# Designing a minibinder against a bacterial thioesterase

The target is a thioesterase from Alphaproteobacteria, or possibly one domain of it. Enzymes of this kind hydrolyze thioester bonds.

Target sequence: MGPREAYRYWTAIPTRFSDNDMLGHINNVVYFRFFETVVVQFLIEQASLNWQTDPIVPFAIDIRCRFCRPLAYPAAVDAGLVIGTLGTSSVRYDIALHAAGDQAAAAVGHFVHVYVDRQTERPVPIPAPIRAVYERFLAP

The starting design is a 77-residue minibinder: DRNVELLSLAEAYEDADRVIVIVTVRHRGERWLFMSAMEKVADDRWRRDFSDEDGLRFRLHVWREDGRLRGEIEDLN

A model of the two together, with the target as the first chain:
């Protein structure tokens, strides 16, 4: 995974001066913010998720990131996702980060959500409208 | 394959029921960053297996010692 054509949803994320470390590259933990940003934007735009009011919400349980090449402010980051695994209560987003304009990925990895009841925090099935959105974005 | 090397371990979150860690490892010259919930295996001890389709397999042991979080990797390859 990594090439742009493998991913089904894209967003551009601006970088900030404070994202850079002393060596002029984006700090490694900031990559988690990029992963979270593309996932959350996808859910808001495509599934109309309301994090504050919905009774069933996704909880992040696993994020993995392999660094291929550095990213740096001021270049924007193109973040792409595709649904890699779709379970009953869980979903894995496969994610690539590219510096804007680059064909090769700067980082690849995944982000895993488990859907839970907001009050009990116990896992529950993914709501059907959201599952239908995920199905449209599955990897081939 | 080369051994997995633990580069850093930090606590992202802890409550009564769970600990979420941020861990960085090196494997075959590449860096990997994980944020994952750990499985409690005893008082002040947690464990989780990590794997990837590119051959990375390891077990992370985490424990609290003198108020500080400590970690150790067991290569599973």
């Amino acid at each position: 995974m990594g090439p742009r054509e493998a991913y089904r949803y894209w967003t551009a994320i601006p970088t900030r001066f404070s994202d850079n470390d002393m060596l002029g590259h984006i700090n490694n933990v900031v990559y988690f913010r990029f992963f979270e940003t593309v996932v959350v934007q996808f859910l808001i735009e495509q599934a109309s998720l309301n994090w504050q009011t919905d009774p069933i919400v996704p909880f992040a349980i696993d994020i993995r990131c392999r660094f291929c090449r550095p990213l740096a402010y001021p270049a924007a980051v193109d973040a792409g996702l595709v649904i890699g695994t779709l379970g009953t209560s869980s979903v894995r987003y496969d994610i690539a980060l590219h510096a804007a304009g680059d064909q090769a990925a700067a980082a690849v990895g995944h982000f895993v959500h488990v859907y839970v009841d907001r009050q009990t925090e116990r896992p529950v099935p993914i709501p059907a409208p959201i599952r239908a959105v995920y199905e449209r974005f599955l990897a081939p | 394959d080369r051994n997995v090397e633990l580069l850093s371990l930090a606590e992202a979150y802890e409550d009564a029921d769970r600990v979420i860690v941020i861990v960085t490892v090196r494997h075959r010259g590449e860096r990997w960053l994980f944020m994952s919930a750990m499985e409690k295996v005893a008082d002040d001890r947690w464990r989780r297996d990590f794997s990837d389709e590119d051959g990375l397999r390891f077990r992370l042991h985490v424990w609290r010692e003198d108020g500080r979080l400590r970690g150790e990797i067991e290569d599973l390859n």

The site on the target combines helical residues (Asn28, Val29 and Phe32) with strand residues, chiefly Ile61 through Phe67. The binder lays its third strand alongside, with Arg31, Leu33 and Met35 making backbone hydrogen bonds to target Phe67, Cys65 and Ile63, respectively.

All structures here are computed models, and all binding outcomes are predictions rather than measurements. Each trial mutates the working design, the best so far, and is compared with it.

## Trial 1: p.Glu30Asn/p.Trp32Tyr/p.Met35Lys

Binder Glu30 forms a salt bridge with target Arg66, and Trp32 rests against the same arginine. Binder Met35 lies against target Phe32 and Ile63.

Predicted binding is improved, and this becomes the working design. Asn30 gives up the salt bridge, while Tyr32 and Lys35 keep their predecessors' contacts. Lysine's hydrocarbon stem can plausibly stand in for methionine, but the contacts do not explain the gain.

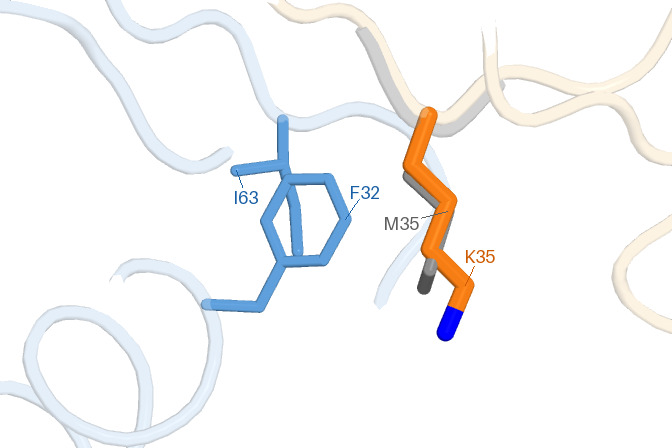
The binder's p.Met35Lys beside target Phe32 and Ile63, with the old side chain gray, the new one orange and target residues blue. Only one of the repeated predictions is pictured each time, with dashes for its possible hydrogen bonds; the text counts only contacts that most of the models share.

## Trial 2: p.Phe34His/p.Ser36Ala/p.Arg48Asn

Binder Phe34 leans on target Arg64. Binder Ser36 and Arg48 hold target Asp62 through a hydrogen bond and a salt bridge, respectively.

The variant is expected to be a weaker binder and is dropped. It cannot be placed reliably on the target. Removing both partners of Asp62 is a plausible cause, though histidine may contribute.

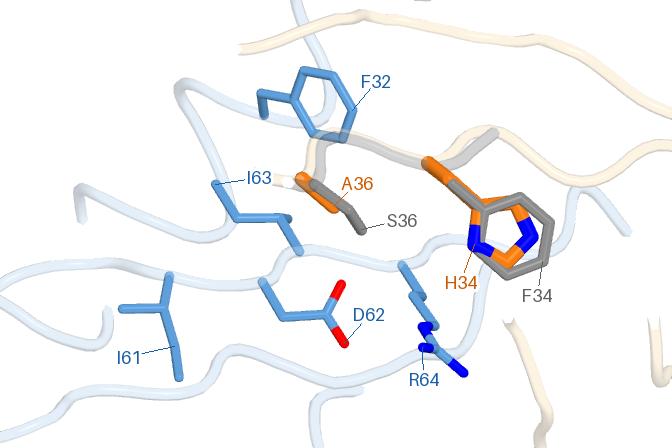
The binder's p.Phe34His/p.Ser36Ala with target Phe32, Asp62 and Arg64.

## Trial 3: p.Arg31Ala/p.Leu33Phe/p.Arg48Leu

Binder Arg31 lies against target Phe67, and Leu33 nestles among target Asn28, Phe32 and Phe67. Binder Arg48 pairs with target Asp62.

Predicted binding is much weaker, so the working design stays. The modeled arrangement is uncertain. Phenylalanine may crowd leucine's niche, while the other mutations remove a long side chain and a charge partner.

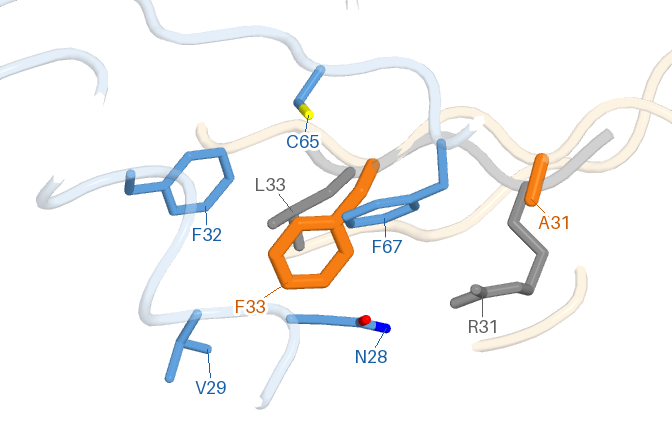
The binder's p.Arg31Ala/p.Leu33Phe near target Asn28, Phe32 and Phe67.

## Trial 4: p.Glu53Asp

Glu53, in a binder loop, only grazes target Arg64.

Predicted binding is essentially unchanged, and the mutation is not kept. Asp53 gains a salt bridge with target Arg66, but exposed ion pairs often add little, because water already solvates both charges well.

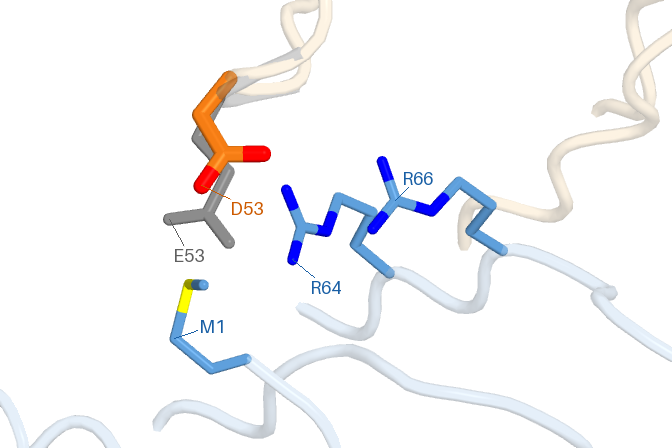
The binder's p.Glu53Asp with target Arg64 and Arg66.

## Trial 5: p.Tyr32Gly

Binder Tyr32 rests against target Arg66, between two residues that pair with the target's backbone.

The predicted effect is strongly negative, and tyrosine stays. No dependable complex emerges. This single mutation shows that the position matters, probably because glycine both removes the ring covering the arginine and loosens the strand.

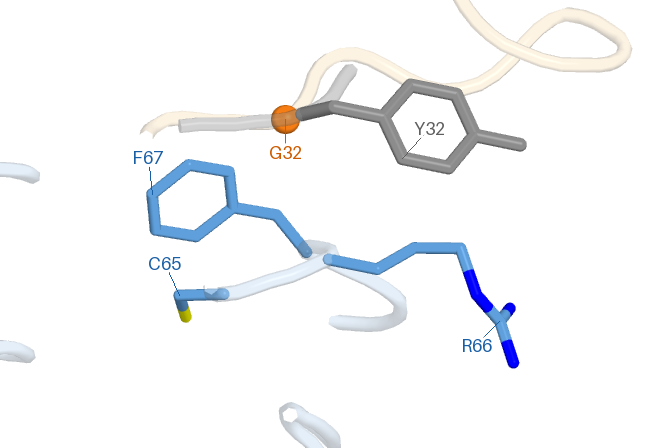
The binder's p.Tyr32Gly opposite target Cys65, Arg66 and Phe67.

## Trial 6: p.Arg31Leu/p.Lys35Leu/p.Asp52Tyr

Binder Arg31 touches target Asn28 and Phe67, while Lys35 touches target Phe32 and Ile63. Binder Asp52 forms salt bridges with target Arg64 and Arg66.

Predicted binding is about the same, and the working design is retained. Both leucines preserve the nonpolar and backbone contacts, although the hydrogen bond to Asn28 disappears. Tyr52 lies against target Arg64 and His110. Added packing here and elsewhere may offset the salt bridges lost from binder positions 52 and 54.

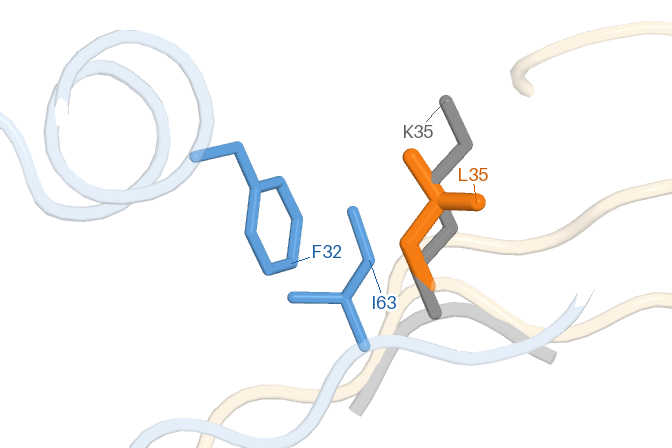
The binder's p.Lys35Leu beside target Phe32 and Ile63.

## Trial 7: p.Thr24Glu/p.Ala42Gly/p.Asp52Glu

Binder Thr24 and Ala42 have no lasting contact with the target. Binder Asp52 bridges target Arg64 and Arg66.

This variant is expected to be a stronger binder, and all three mutations are carried forward. Glu24 reaches target Asn28 with a hydrogen bond, Glu52 keeps only the Arg64 salt bridge, and Gly42 remains uninvolved. Glutamate's reach may help at either position, but neither change is isolated.

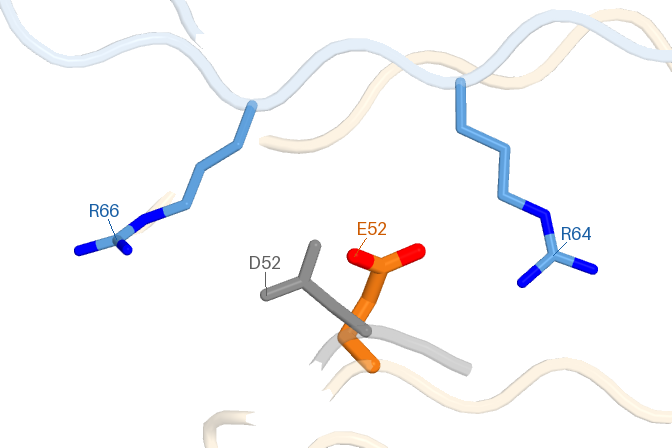
The binder's p.Asp52Glu with target Arg64 and Arg66.

## Trial 8: p.Arg31Glu/p.Lys35Gln/p.Ser36Asn

Binder Arg31 covers target Phe67, Lys35 lies against target Phe32 and Ile63, and Ser36 hydrogen-bonds to target Asp62.

Predicted binding is sharply reduced, and the variant is discarded. Gln35 and Asn36 keep the earlier contacts, but Glu31 retains only its backbone bond. Since arginine and leucine both pack against Phe67, losing that cover is a reasonable suspect.

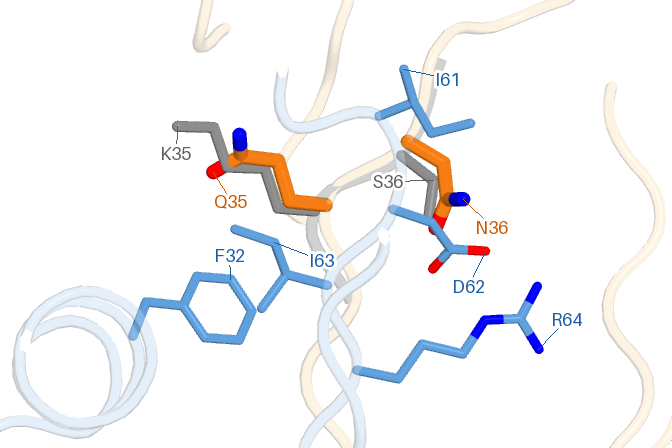
The binder's p.Lys35Gln/p.Ser36Asn with target Phe32, Asp62 and Ile63.

## Trial 9: p.Glu24Asp/p.Leu33Phe/p.Glu52Asp

Binder Glu24 hydrogen-bonds to target Asn28, and Glu52 pairs with target Arg64. Binder Leu33 sits among target Asn28, Val29, Phe32 and Phe67.

The predicted effect is large and negative, so nothing is kept. The shorter Asp24 only brushes Asn28, and binder Ser51 loses a hydrogen bond to Arg64, although Asp52 keeps the salt bridge. Phe33 has the same neighbors as leucine but may fit them less comfortably.

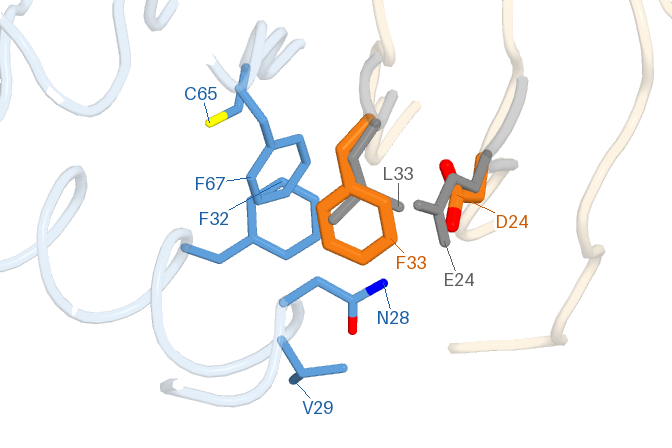
The binder's p.Glu24Asp/p.Leu33Phe near target Asn28, Val29, Phe32 and Phe67.

## Trial 10: p.Arg31Tyr/p.Leu33Ile/p.Lys35Leu

Binder Arg31, Leu33 and Lys35 all pair with the target's backbone, and together cover the patch from target Phe67 to Ile63.

A much weaker binder is expected, and the working design stands. The binder's position becomes uncertain. Leu35 was tolerated in trial 6, so suspicion falls on the bulky Tyr31 or on Ile33, which branches closer to the backbone than leucine does.

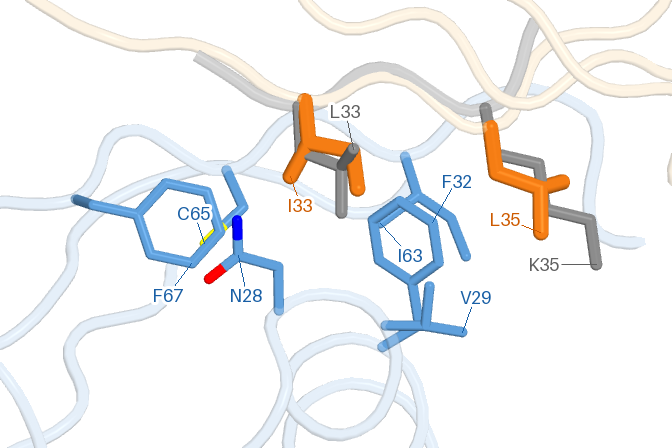
The binder's p.Leu33Ile/p.Lys35Leu with target Phe32, Ile63 and Phe67.

## Trial 11: p.Glu24Lys

Binder Glu24, on the second strand, hydrogen-bonds to target Asn28.

Predicted binding is weaker, and glutamate is retained. Lys24 also hydrogen-bonds to Asn28, so the contacts do not explain the loss. Positive charge may be less welcome near this arginine-rich site.

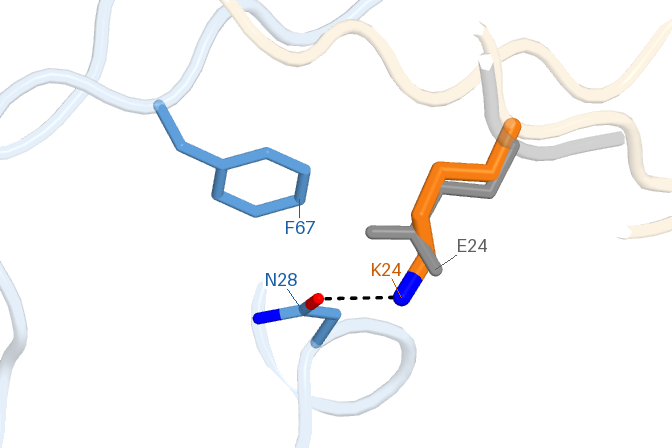
The binder's p.Glu24Lys near target Asn28 and Phe67.

## Trial 12: p.Asn30Tyr/p.Leu33Glu/p.Glu52Gln

Binder Asn30 now rests against target Arg66. Binder Leu33 fills the niche by target Phe32 and Phe67, and Glu52 pairs with target Arg64.

Predicted binding is greatly reduced, and the variant is set aside. The model settles on no reliable arrangement. Burying a carboxylate among nonpolar groups would be costly, and neutralizing position 52 may compound the loss.

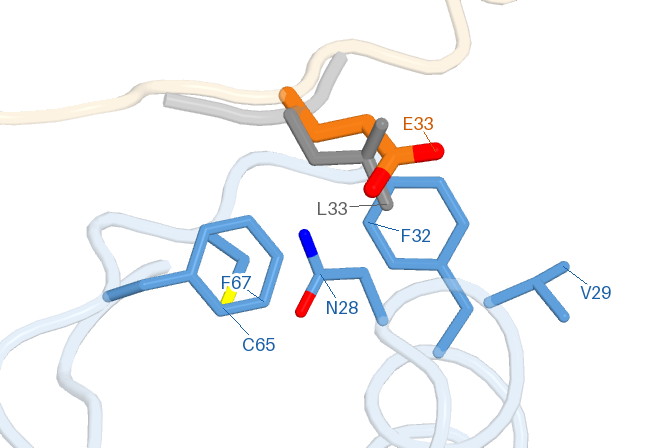
The binder's p.Leu33Glu amid target Asn28, Val29, Phe32 and Phe67.

## Trial 13: p.Phe34Tyr

The ring of binder Phe34 lies against target Arg64.

Predicted binding is much stronger, giving a new working design. Tyr34 keeps the packing and adds a hydrogen bond to Arg64. Binder Tyr32 and Asp54 now also engage that arginine, and Glu53 pairs with target Arg92, while binder Glu24 and Ser51 lose their hydrogen bonds. The added hydroxyl probably holds Arg64 where several binder residues can reach it.

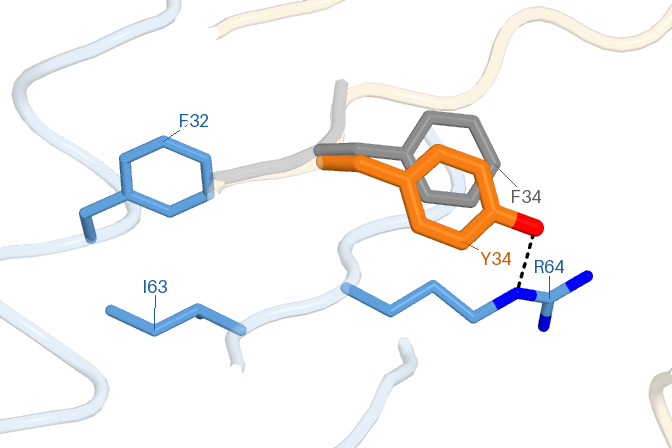
The binder's p.Phe34Tyr with target Phe32, Ile63 and Arg64.

## Trial 14: p.Met38Ala/p.Glu53Asp/p.Glu72Arg

Binder Met38 and Glu72 make no persistent target contacts, while Glu53 forms a salt bridge with target Arg92.

The predicted effect is positive, and all three mutations join the working design. Asp53 keeps the bridge, and Ala38 and Arg72 stay out of the interface, leaving the gain unexplained. Asp53 alone made no difference in trial 4, though its partner then was target Arg66.

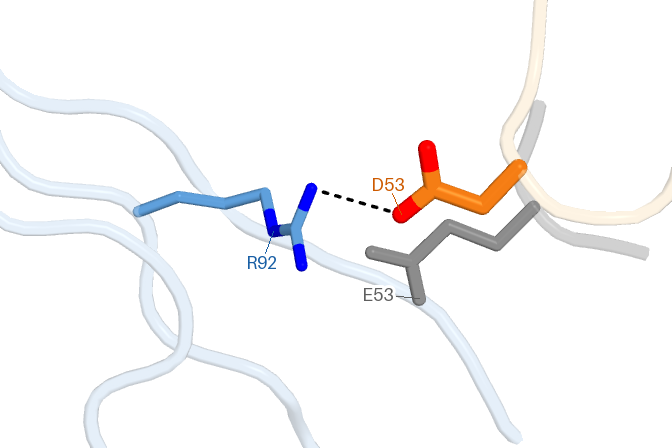
The binder's p.Glu53Asp beside target Arg92.

## Trial 15: p.Arg31Tyr/p.Glu52Gln/p.Asp54Ala

Binder Arg31 covers target Phe67, while Glu52 and Asp54 both form salt bridges with target Arg64.

The variant is expected to be a far weaker binder and is not adopted. Tyr31 keeps only its backbone bond, both salt bridges vanish, and binder Tyr34 loses its hydrogen bond. Dismantling the polar network around Arg64 probably matters, as may uncovering Phe67.

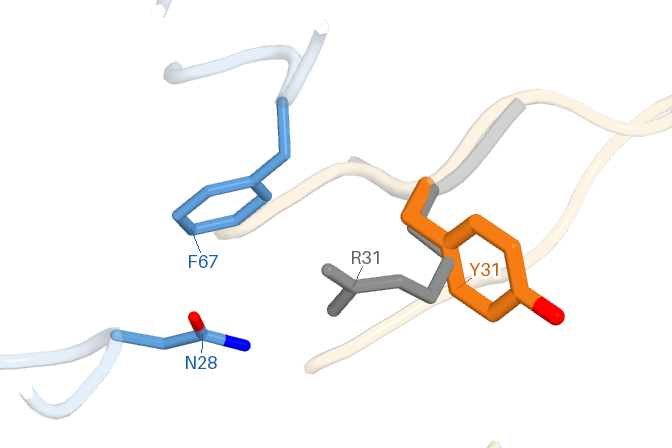
The binder's p.Arg31Tyr near target Asn28 and Phe67.

## Trial 16: p.Glu24Ile/p.Leu33Phe/p.Arg48Leu

Binder Glu24 now just skims target Asn28 and Phe67. Binder Leu33 occupies its niche, and Arg48 pairs with target Asp62.

Predicted binding is much weaker, leaving the working design as it is. No trustworthy placement is found. Phe33 and Leu48 also appeared together in trial 3, suggesting again a crowded niche, an unpartnered Asp62, or both.

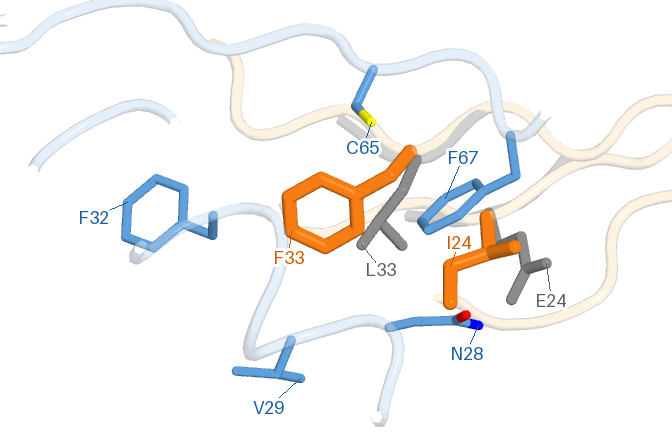
The binder's p.Glu24Ile/p.Leu33Phe near target Asn28, Phe32 and Phe67.

## Trial 17: p.Tyr34Trp/p.Glu52Trp/p.Asp53Val

Binder Tyr34 and Glu52 hold target Arg64 through packing and polar bonds. Binder Asp53 pairs with target Arg92.

The predicted effect is strongly negative, and the mutations are dropped. Both tryptophans touch Arg64, but Trp34 hydrogen-bonds to target Asp62 instead. Binder positions 52, 53 and 54 all lose their salt bridges. Bulk apparently cannot replace this polar network.

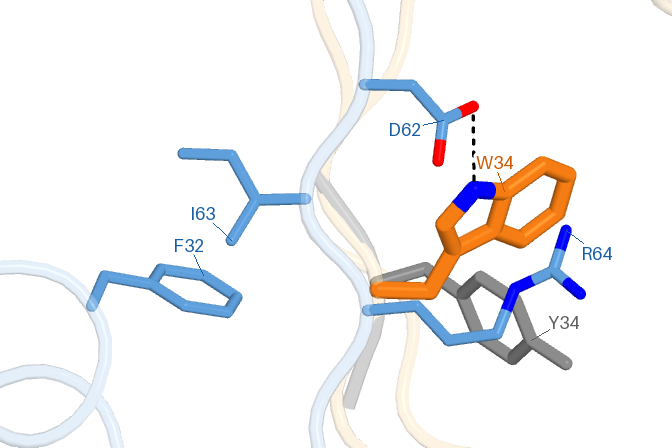
The binder's p.Tyr34Trp with target Asp62 and Arg64.

## Trial 18: p.Tyr32Phe/p.Leu33Arg/p.Lys35Leu

Binder Tyr32 lies against target Arg64 and Arg66. Binder Leu33 and Lys35 both touch target Phe32.

Predicted binding is sharply reduced, so the working design holds. The binder docks differently: its Phe32 loses contact, Arg33 approaches the like-charged target Arg122, and Leu35 meets target Phe59, Val114 and Pro123. The original niche probably cannot accommodate a long, charged arginine.

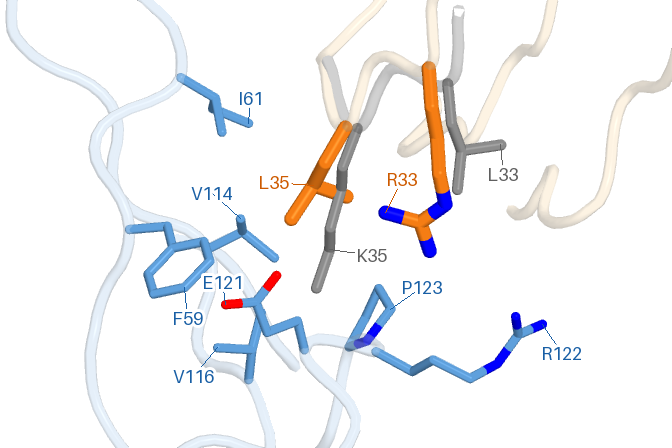
The binder's p.Leu33Arg/p.Lys35Leu near target Phe59, Val114, Arg122 and Pro123, with the old binder laid onto the new pose.

## Trial 19: p.Tyr32Phe/p.Leu33Arg/p.Glu52Asn

Binder Tyr32 and Glu52 both contact target Arg64, and Leu33 sits between target Phe32 and Phe67.

A much weaker binder is expected, and the variant is not kept. Its docking is unresolved. Arg33 is again the likeliest cause, but it accompanies p.Tyr32Phe both times, so the value of that hydroxyl remains unknown.

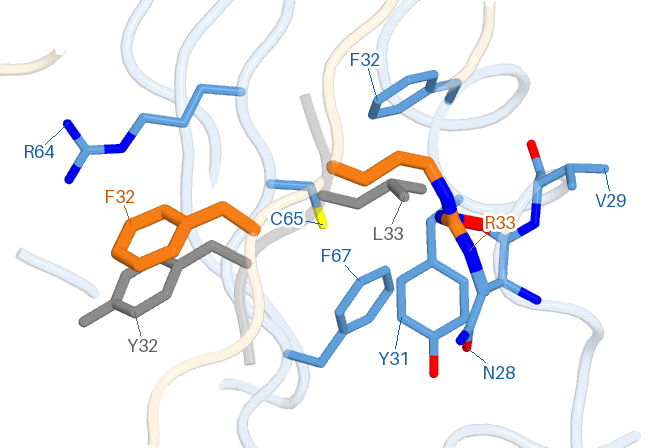
The binder's p.Tyr32Phe/p.Leu33Arg with target Phe32, Arg64 and Phe67.

## The final design

The best design comes from trial 14 and combines the mutations of trials 1, 7, 13 and 14. Its modeled interface is confident, and its predicted binding is much stronger than that of the starting design.

Final sequence: DRNVELLSLAEAYEDADRVIVIVEVRHRGNRYLYKSAAEKVGDDRWRRDFSEDDGLRFRLHVWREDGRLRGRIEDLN

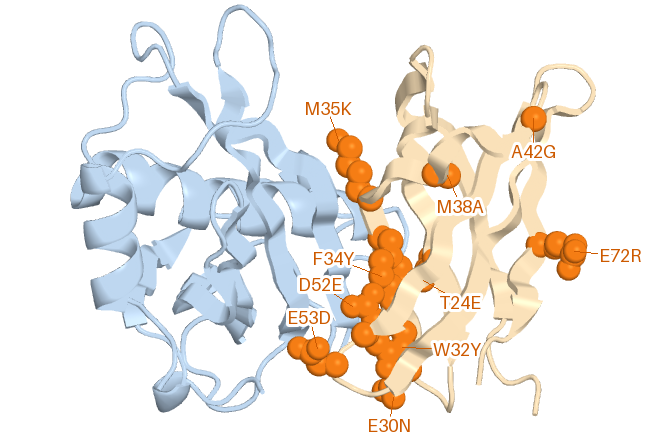
The final complex, with the target pale blue, the binder pale orange and side chains that differ from the start as orange spheres.

## What this target wants from a binder

The predictions favor a strand that pairs with the backbone of target Ile63, Cys65 and Phe67. On its nonpolar side, they favor leucine at binder position 33. Every replacement tried accompanies a large predicted loss, although none was tested alone. Positions 31 and 35 appear to need hydrocarbon against the target's phenylalanines, supplied by leucine or by the stems of Arg31 and Lys35.

On the other side, the predictions favor aromatic rings against the target's arginines: Tyr32 at Arg66 and Arg64, and especially Tyr34, which also hydrogen-bonds to Arg64. They favor acids nearby, with binder Glu52 and Asp54 meeting target Arg64 and Asp53 meeting target Arg92. Binder Ser36 and Arg48 are best kept as partners for target Asp62.

The predictions argue against glycine at binder position 32, lysine at 24, charge or a different shape at 33, and stripping several polar partners from target Arg64 at once.